Interviewer: How does a small helical binder grip a surface where exposed aromatic rings and prolines lie beside charged side chains? The target is thioredoxin from Psittacicella, and the binder has 71 residues.

The target sequence is MSNFVHELKDAEFNEKVTNKDANLGLVLVDFWAHWCGPCLQLAPFVEEVAEKLQGKVTVYKYEVFPEENQEARVLHGVRNIPTILLFKDGVLVDRRVGCLESNNVEELLTFVEKHL

The starting binder is NQDLEKRFGGPKNVEFYERARRLARQMIELNPTITPEEVLKFLAEFLEKNGVDFEIMRPELEKFVRKLKAQ

Computed backbone of the complex, before any changes:
Amino acid sequence: MSNFVHELKDAEFNEKVTNKDANLGLVLVDFWAHWCGPCLQLAPFVEEVAEKLQGKVTVYKYEVFPEENQEARVLHGVRNIPTILLFKDGVLVDRRVGCLESNNVEELLTFVEKHL
Amino acid sequence: NQDLEKRFGGPKNVEFYERARRLARQMIELNPTITPEEVLKFLAEFLEKNGVDFEIMRPELEKFVRKLKAQ
């Protein structure tokens, strides 16, 4: 179990990601599924970003599962996985769709750090 | 569907068949590069977790998944 990337379900989404009154800072949400090969390829890079930026960004993984955990995916227009959404103080500020082009964590670090 | 109820062994199993079809469609939409074999493997795991025998539905689900991928 990762100490740096936390599970996130629909019931928690407002409290942990979109509540504008909660001073949430920068939050990264990784929309994924265990049957999604590209998602599994991206996962170690998300973990590395979470570790390197601990204290600066809160990182969640949101497992997409029909009928049980997909409401936030639909609400925020996530039509393909993997997709990373960035929220700053409850407001969606950026998104990134797909695997890393370079297979290199620096691409993902740059994406996140520009919102710090 | 009465014919599906007879083939699959009751209305509960038909419900899970329809859920499996929705799941397959979503998987392909969310990750278009997924293979029919990967979809069917996950459908088998989904049905098994719910106490439903994948083998009674395999011919219908395989036909459905391959048709979706051919589109």

Designer: It has to cover the greasy patches while giving nearby charges partners or water. Every structure and binding outcome here is a prediction from modeled complexes, not a measurement.

Initially, the binder's second helix supplies most contacts. R19 and R22 form salt bridges with target E67, L23 and Q26 lie against target P66, and Q26 hydrogen-bonds to target Q70. Binder M27, L30, I34 and F42 surround target W35. L30 also meets target R73 and I81, making a backbone hydrogen bond with the latter.

Interviewer: What happens in the opening round, with R19K, M27L, L30F and F42D?

Designer: Predicted affinity falls sharply. No reliable bound arrangement emerges, so the new contacts are unknown. Three residues around target W35 change together, one to a carboxylate, which plausibly spoils the ring's nonpolar cover.

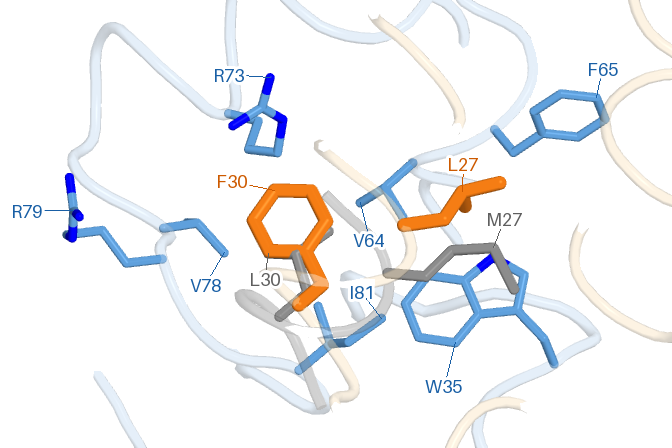
Binder L30F and M27L near target W35 and I81, with old side chains gray, new ones orange and target residues blue. Dashes in these pictures mark polar contacts in a single prediction; the text counts only contacts that most of the models share.

Interviewer: And R22M with L30D?

Designer: The pair badly underperforms in silico, with no dependable placement. Methionine cannot keep the salt bridge to target E67, and aspartate brings charge where leucine met target W35 and I81. Either could hurt.

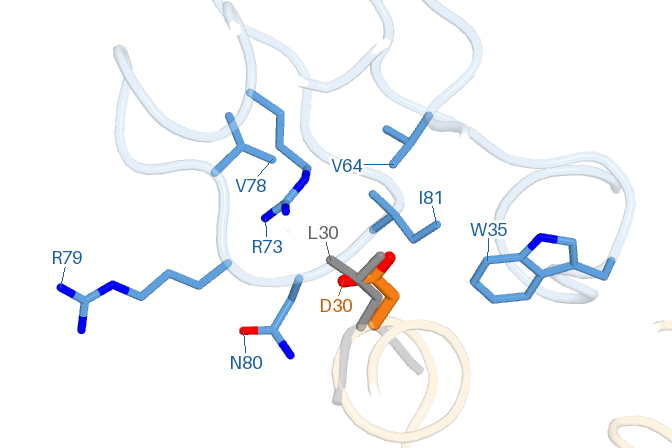
Binder L30D, overlaid on the earlier design's pose, near target W35, R73 and I81.

Interviewer: What about L23K, Q26L, N31Y and P36A?

Designer: Predicted affinity rises, and this becomes the baseline. K23 still touches target P66 and bridges to target E67, while binder R22 loses its bridge. L26 keeps the proline contact without glutamine's hydrogen bond. In the binder's loop, N31 only grazed the target, whereas Y31 rests against target W35, C36 and P38. Binder L30 also reaches target R79, and A36 makes no lasting contact. Broader nonpolar cover may help, but no replacement is isolated.

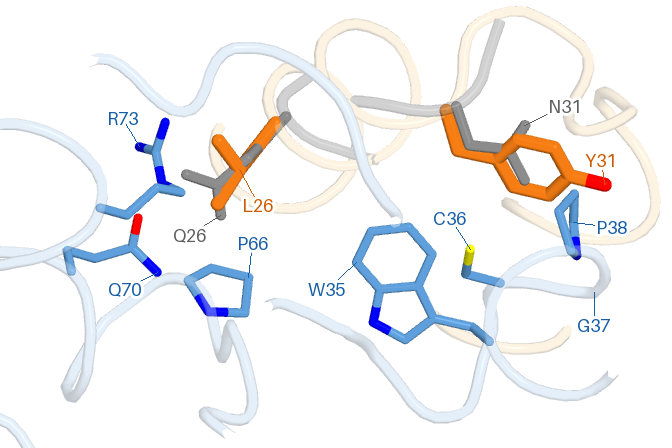
Binder N31Y and Q26L near target W35, C36, P38 and P66.

Interviewer: From there, K23E, L26Y, E29D and Y31F?

Designer: The variant underperforms heavily in silico and cannot be positioned reliably. Reversing the binder's charge beside target E67 could turn attraction into repulsion, although the bulkier residue at 26 is another suspect.

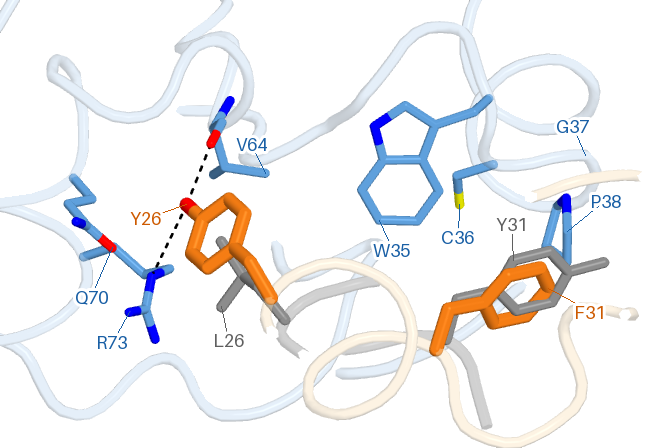
Binder Y31F and L26Y near target W35, P38 and Q70.

Interviewer: And just L26I and Y31F?

Designer: Predicted affinity falls. F31 keeps tyrosine's partners, while I26 meets target F65 instead of P66. Isoleucine's branching near the backbone may suit the helix less, or the lost hydroxyl may matter; the contacts don't decide.

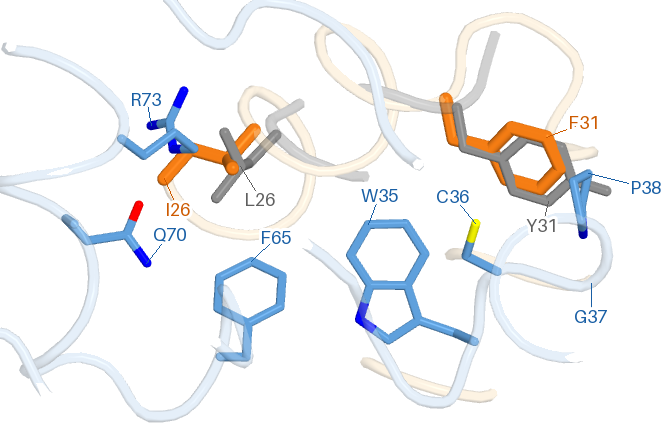
Binder Y31F and L26I near target W35, P38 and F65.

Interviewer: How do K23F, M27Y, Y31M and F42G fare?

Designer: They underperform the baseline in silico. Binder Y27 and M31 keep their predecessors' partners. F23 loses the bridge to target E67, though binder R22 regains one. In the third helix, F42 lay against target W35 and F65, but glycine merely brushes W35, possibly leaving a gap and loosening the helix.

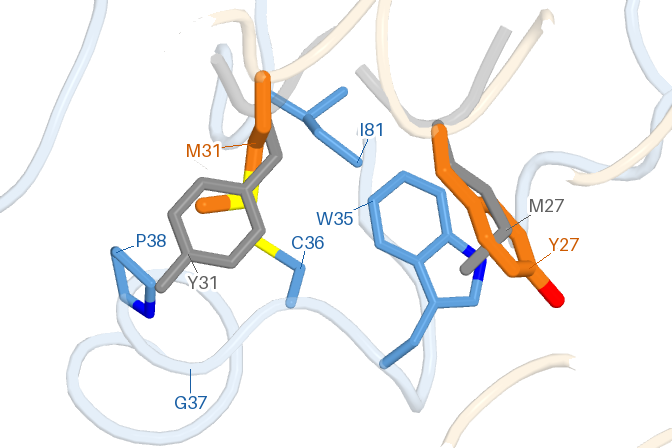
Binder Y31M and M27Y near target W35, P38 and I81.

Interviewer: What of Y31M with K49E?

Designer: Predicted affinity is essentially unchanged, so the baseline stays. M31 covers target W35, C36 and P38 as tyrosine did, suggesting that a ring is optional there. Binder position 49 stays off the interface. R22 replaces K23 in bridging to target E67, and L30 loses target R79.

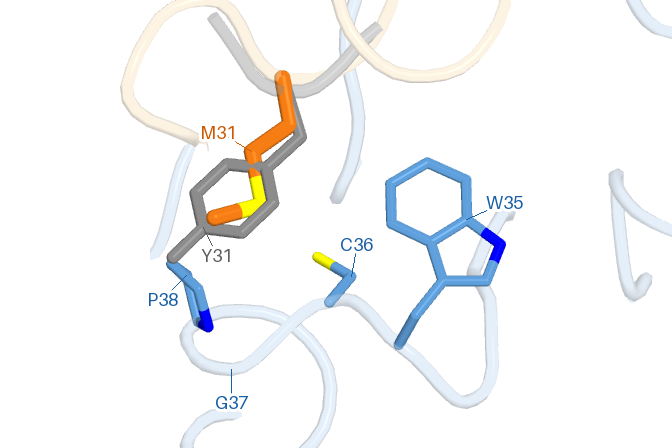
Binder Y31M beside target W35, C36, G37 and P38.

Interviewer: And F42H with D53S?

Designer: This pair strongly outperforms in silico and is carried forward as the baseline. H42 keeps target W35 but gives up F65. Binder K23 trades its salt bridge for a hydrogen bond to the backbone of target F65. Histidine's smaller, more polar ring may let the helices settle differently. Binder position 53, in a loop, has no persistent contact before or after, but an indirect contribution remains possible.

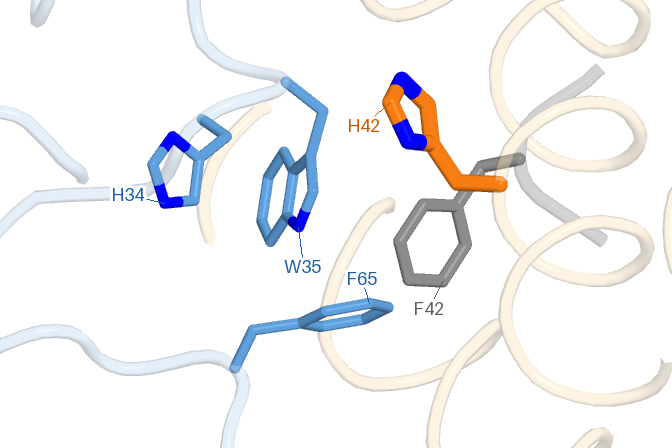
Binder F42H near target H34, W35 and F65.

Interviewer: Next, R19K, L26I, L30S and Y31G?

Designer: Predicted affinity drops steeply, without a trustworthy complex. In the baseline, L30 nestles among target V64, R73, R79 and I81, and Y31 covers target W35, C36 and P38. Serine and glycine probably leave too little side chain to fill either place.

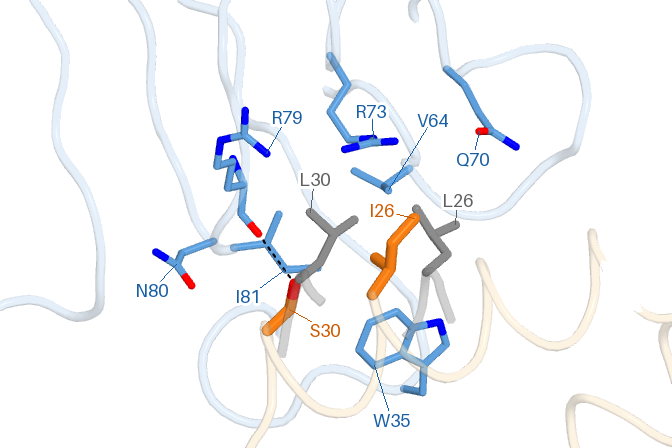
Binder L30S and L26I near target V64, R73 and I81.

Interviewer: What about R22L, L26T, L30F and H42F?

Designer: They underperform by a wide margin in silico, leaving the binding geometry unresolved. Phenylalanine may crowd the space L30 occupies, and threonine offers target F65 less nonpolar surface than L26 does.

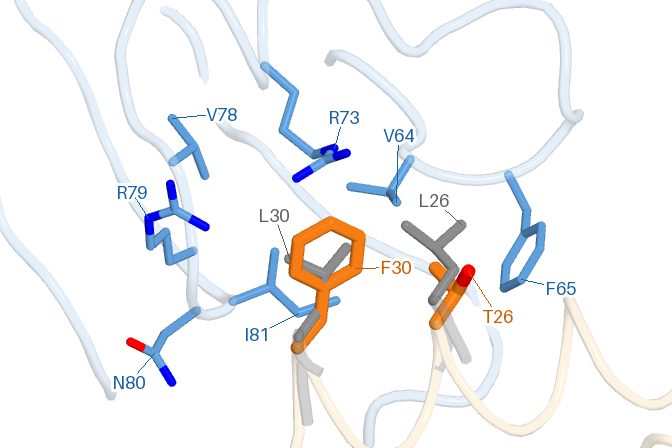
Binder L30F and L26T near target V64, F65 and I81.

Interviewer: And E5F, R19K, L26E and H42F?

Designer: There is a large fall in predicted affinity. E26 keeps target F65 and gains a salt bridge to target R73, while F42 adds target H34 and F65. However, K19 loses target E67, K23 loses its backbone hydrogen bond, and L30 exchanges target R79 for W35. Binder F5 makes no sustained contact. The new contacts apparently cannot offset the losses.

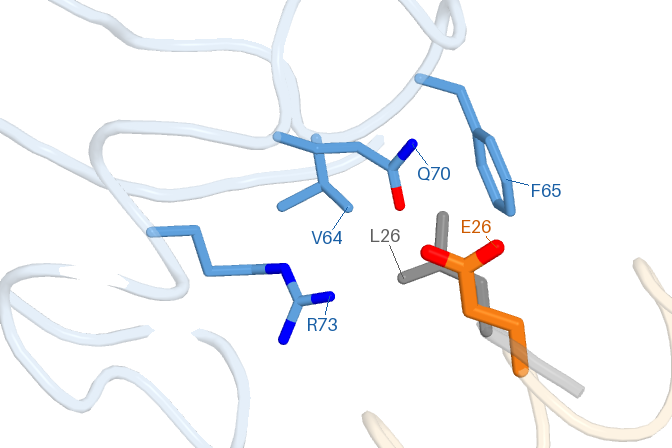
Binder L26E near target F65, Q70 and R73.

Interviewer: How about R19S, R22Y, M27R and I34T?

Designer: The design falls far behind in silico, with no credible docking arrangement. Serine cannot replace the bridge to target E67, arginine brings charge where methionine met target W35 and F65, and threonine thins the cover on W35. All could contribute.

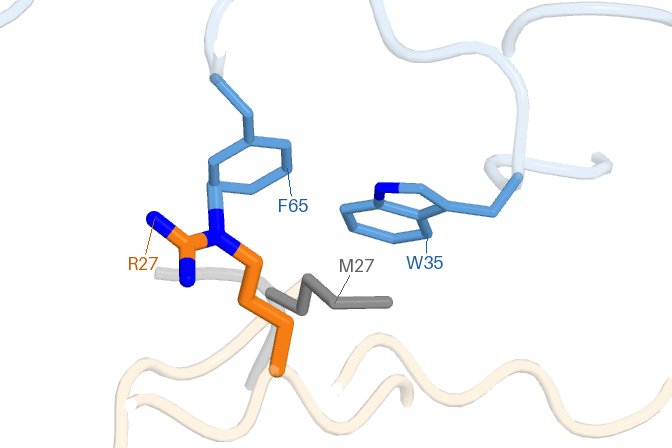
Binder M27R beside target W35 and F65.

Interviewer: What do Q2A and E18M do?

Designer: Predicted affinity holds about level, and neither is kept. These binder positions, in the first and second helices, make no steady contact before or after, consistent with the lack of effect.

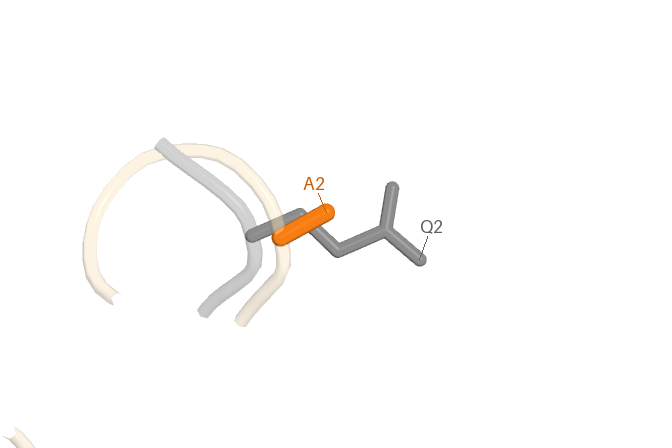
Binder Q2A, with no target residue close enough to draw.

Interviewer: And R22H with L30M?

Designer: Predicted affinity falls a long way. M30 preserves leucine's partners and its backbone bond to target I81. H22 loses only a faint contact with target E67, and binder K23 loses its bond to target F65. Flexible methionine might fit less snugly, or arginine's charge might help at a distance, but the contacts hardly explain so large a drop.

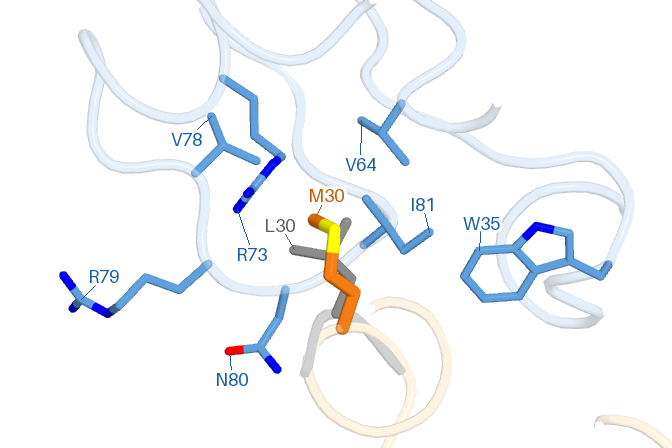
Binder L30M near target V64, R73, R79 and I81.

Interviewer: What follows from V14I, L26Q, T35S and H42F?

Designer: The combination underperforms in silico. Q26 leaves target F65 for P66 and hydrogen-bonds to the backbone of target E67. Binder K23 also shifts from F65 to P66, F42 adds P66, and R19 loses its salt bridge. Binder positions 14 and 35 remain off the interface. Contact with target F65 may be worth more than contact with the neighboring proline.

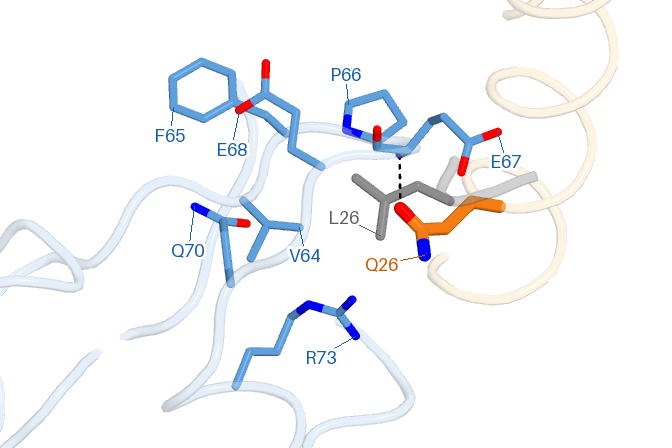
Binder L26Q near target F65, P66 and E67.

Interviewer: And R19T, L26W, M27L and L30H?

Designer: Predicted affinity plunges, and the binder finds no convincing placement. Threonine removes the bridge to target E67, while tryptophan and histidine put rigid rings where leucines fitted. Blame cannot be apportioned.

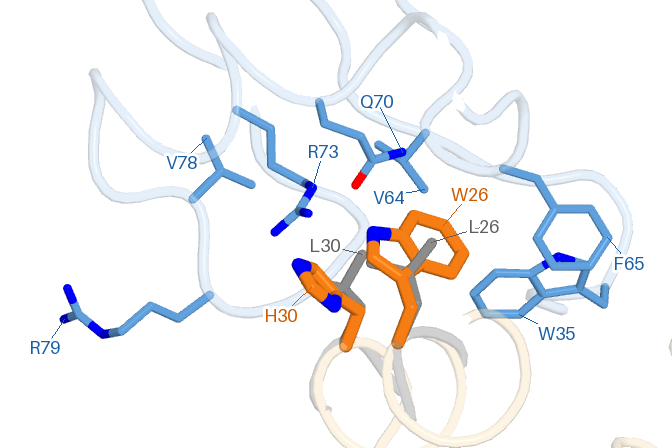
Binder L30H and L26W, overlaid on the earlier design's pose, near target V64, F65 and R73.

Interviewer: Which design comes out best overall?

Designer: The one carrying L23K, Q26L, N31Y, P36A, F42H and D53S. It far outperforms the start in silico, with a confidently modeled interface.

Its sequence is NQDLEKRFGGPKNVEFYERARRKARLMIELYPTITAEEVLKHLAEFLEKNGVSFEIMRPELEKFVRKLKAQ

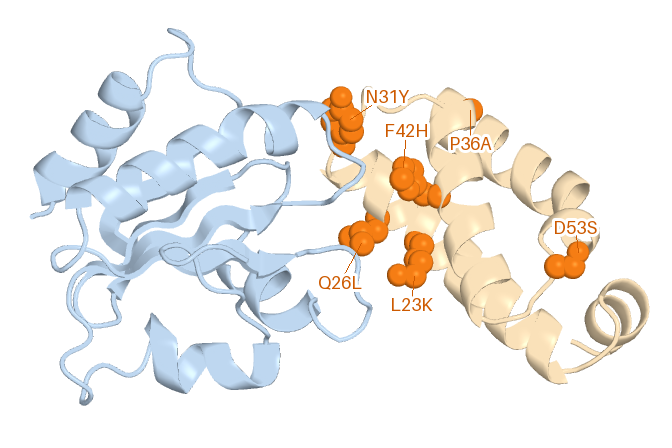
The final complex, with the target pale blue, the binder pale orange and side chains that differ from the start as orange spheres.

Interviewer: So what does this target want from a binder?

Designer: The predictions favor close, mostly nonpolar cover of target W35 and F65, supplied by binder L26, M27, I34 and a sizable residue at 31, where tyrosine and methionine both serve. They favor leucine at 30, seated among target V64, R73, R79 and I81 with a backbone bond to I81. Beside target E67, they favor positive residues: R19 for the salt bridge, and K23, which also bonds to the backbone of target F65. Histidine at 42, against target W35, is favored in company with S53.

They argue against stripping side chains from the nonpolar patch, adding charge within it, or putting large rings at 26 and 30. Every variant replacing R19, R22 or L30 fares much worse in silico, though always with other replacements present, so these preferences are inferences from combinations.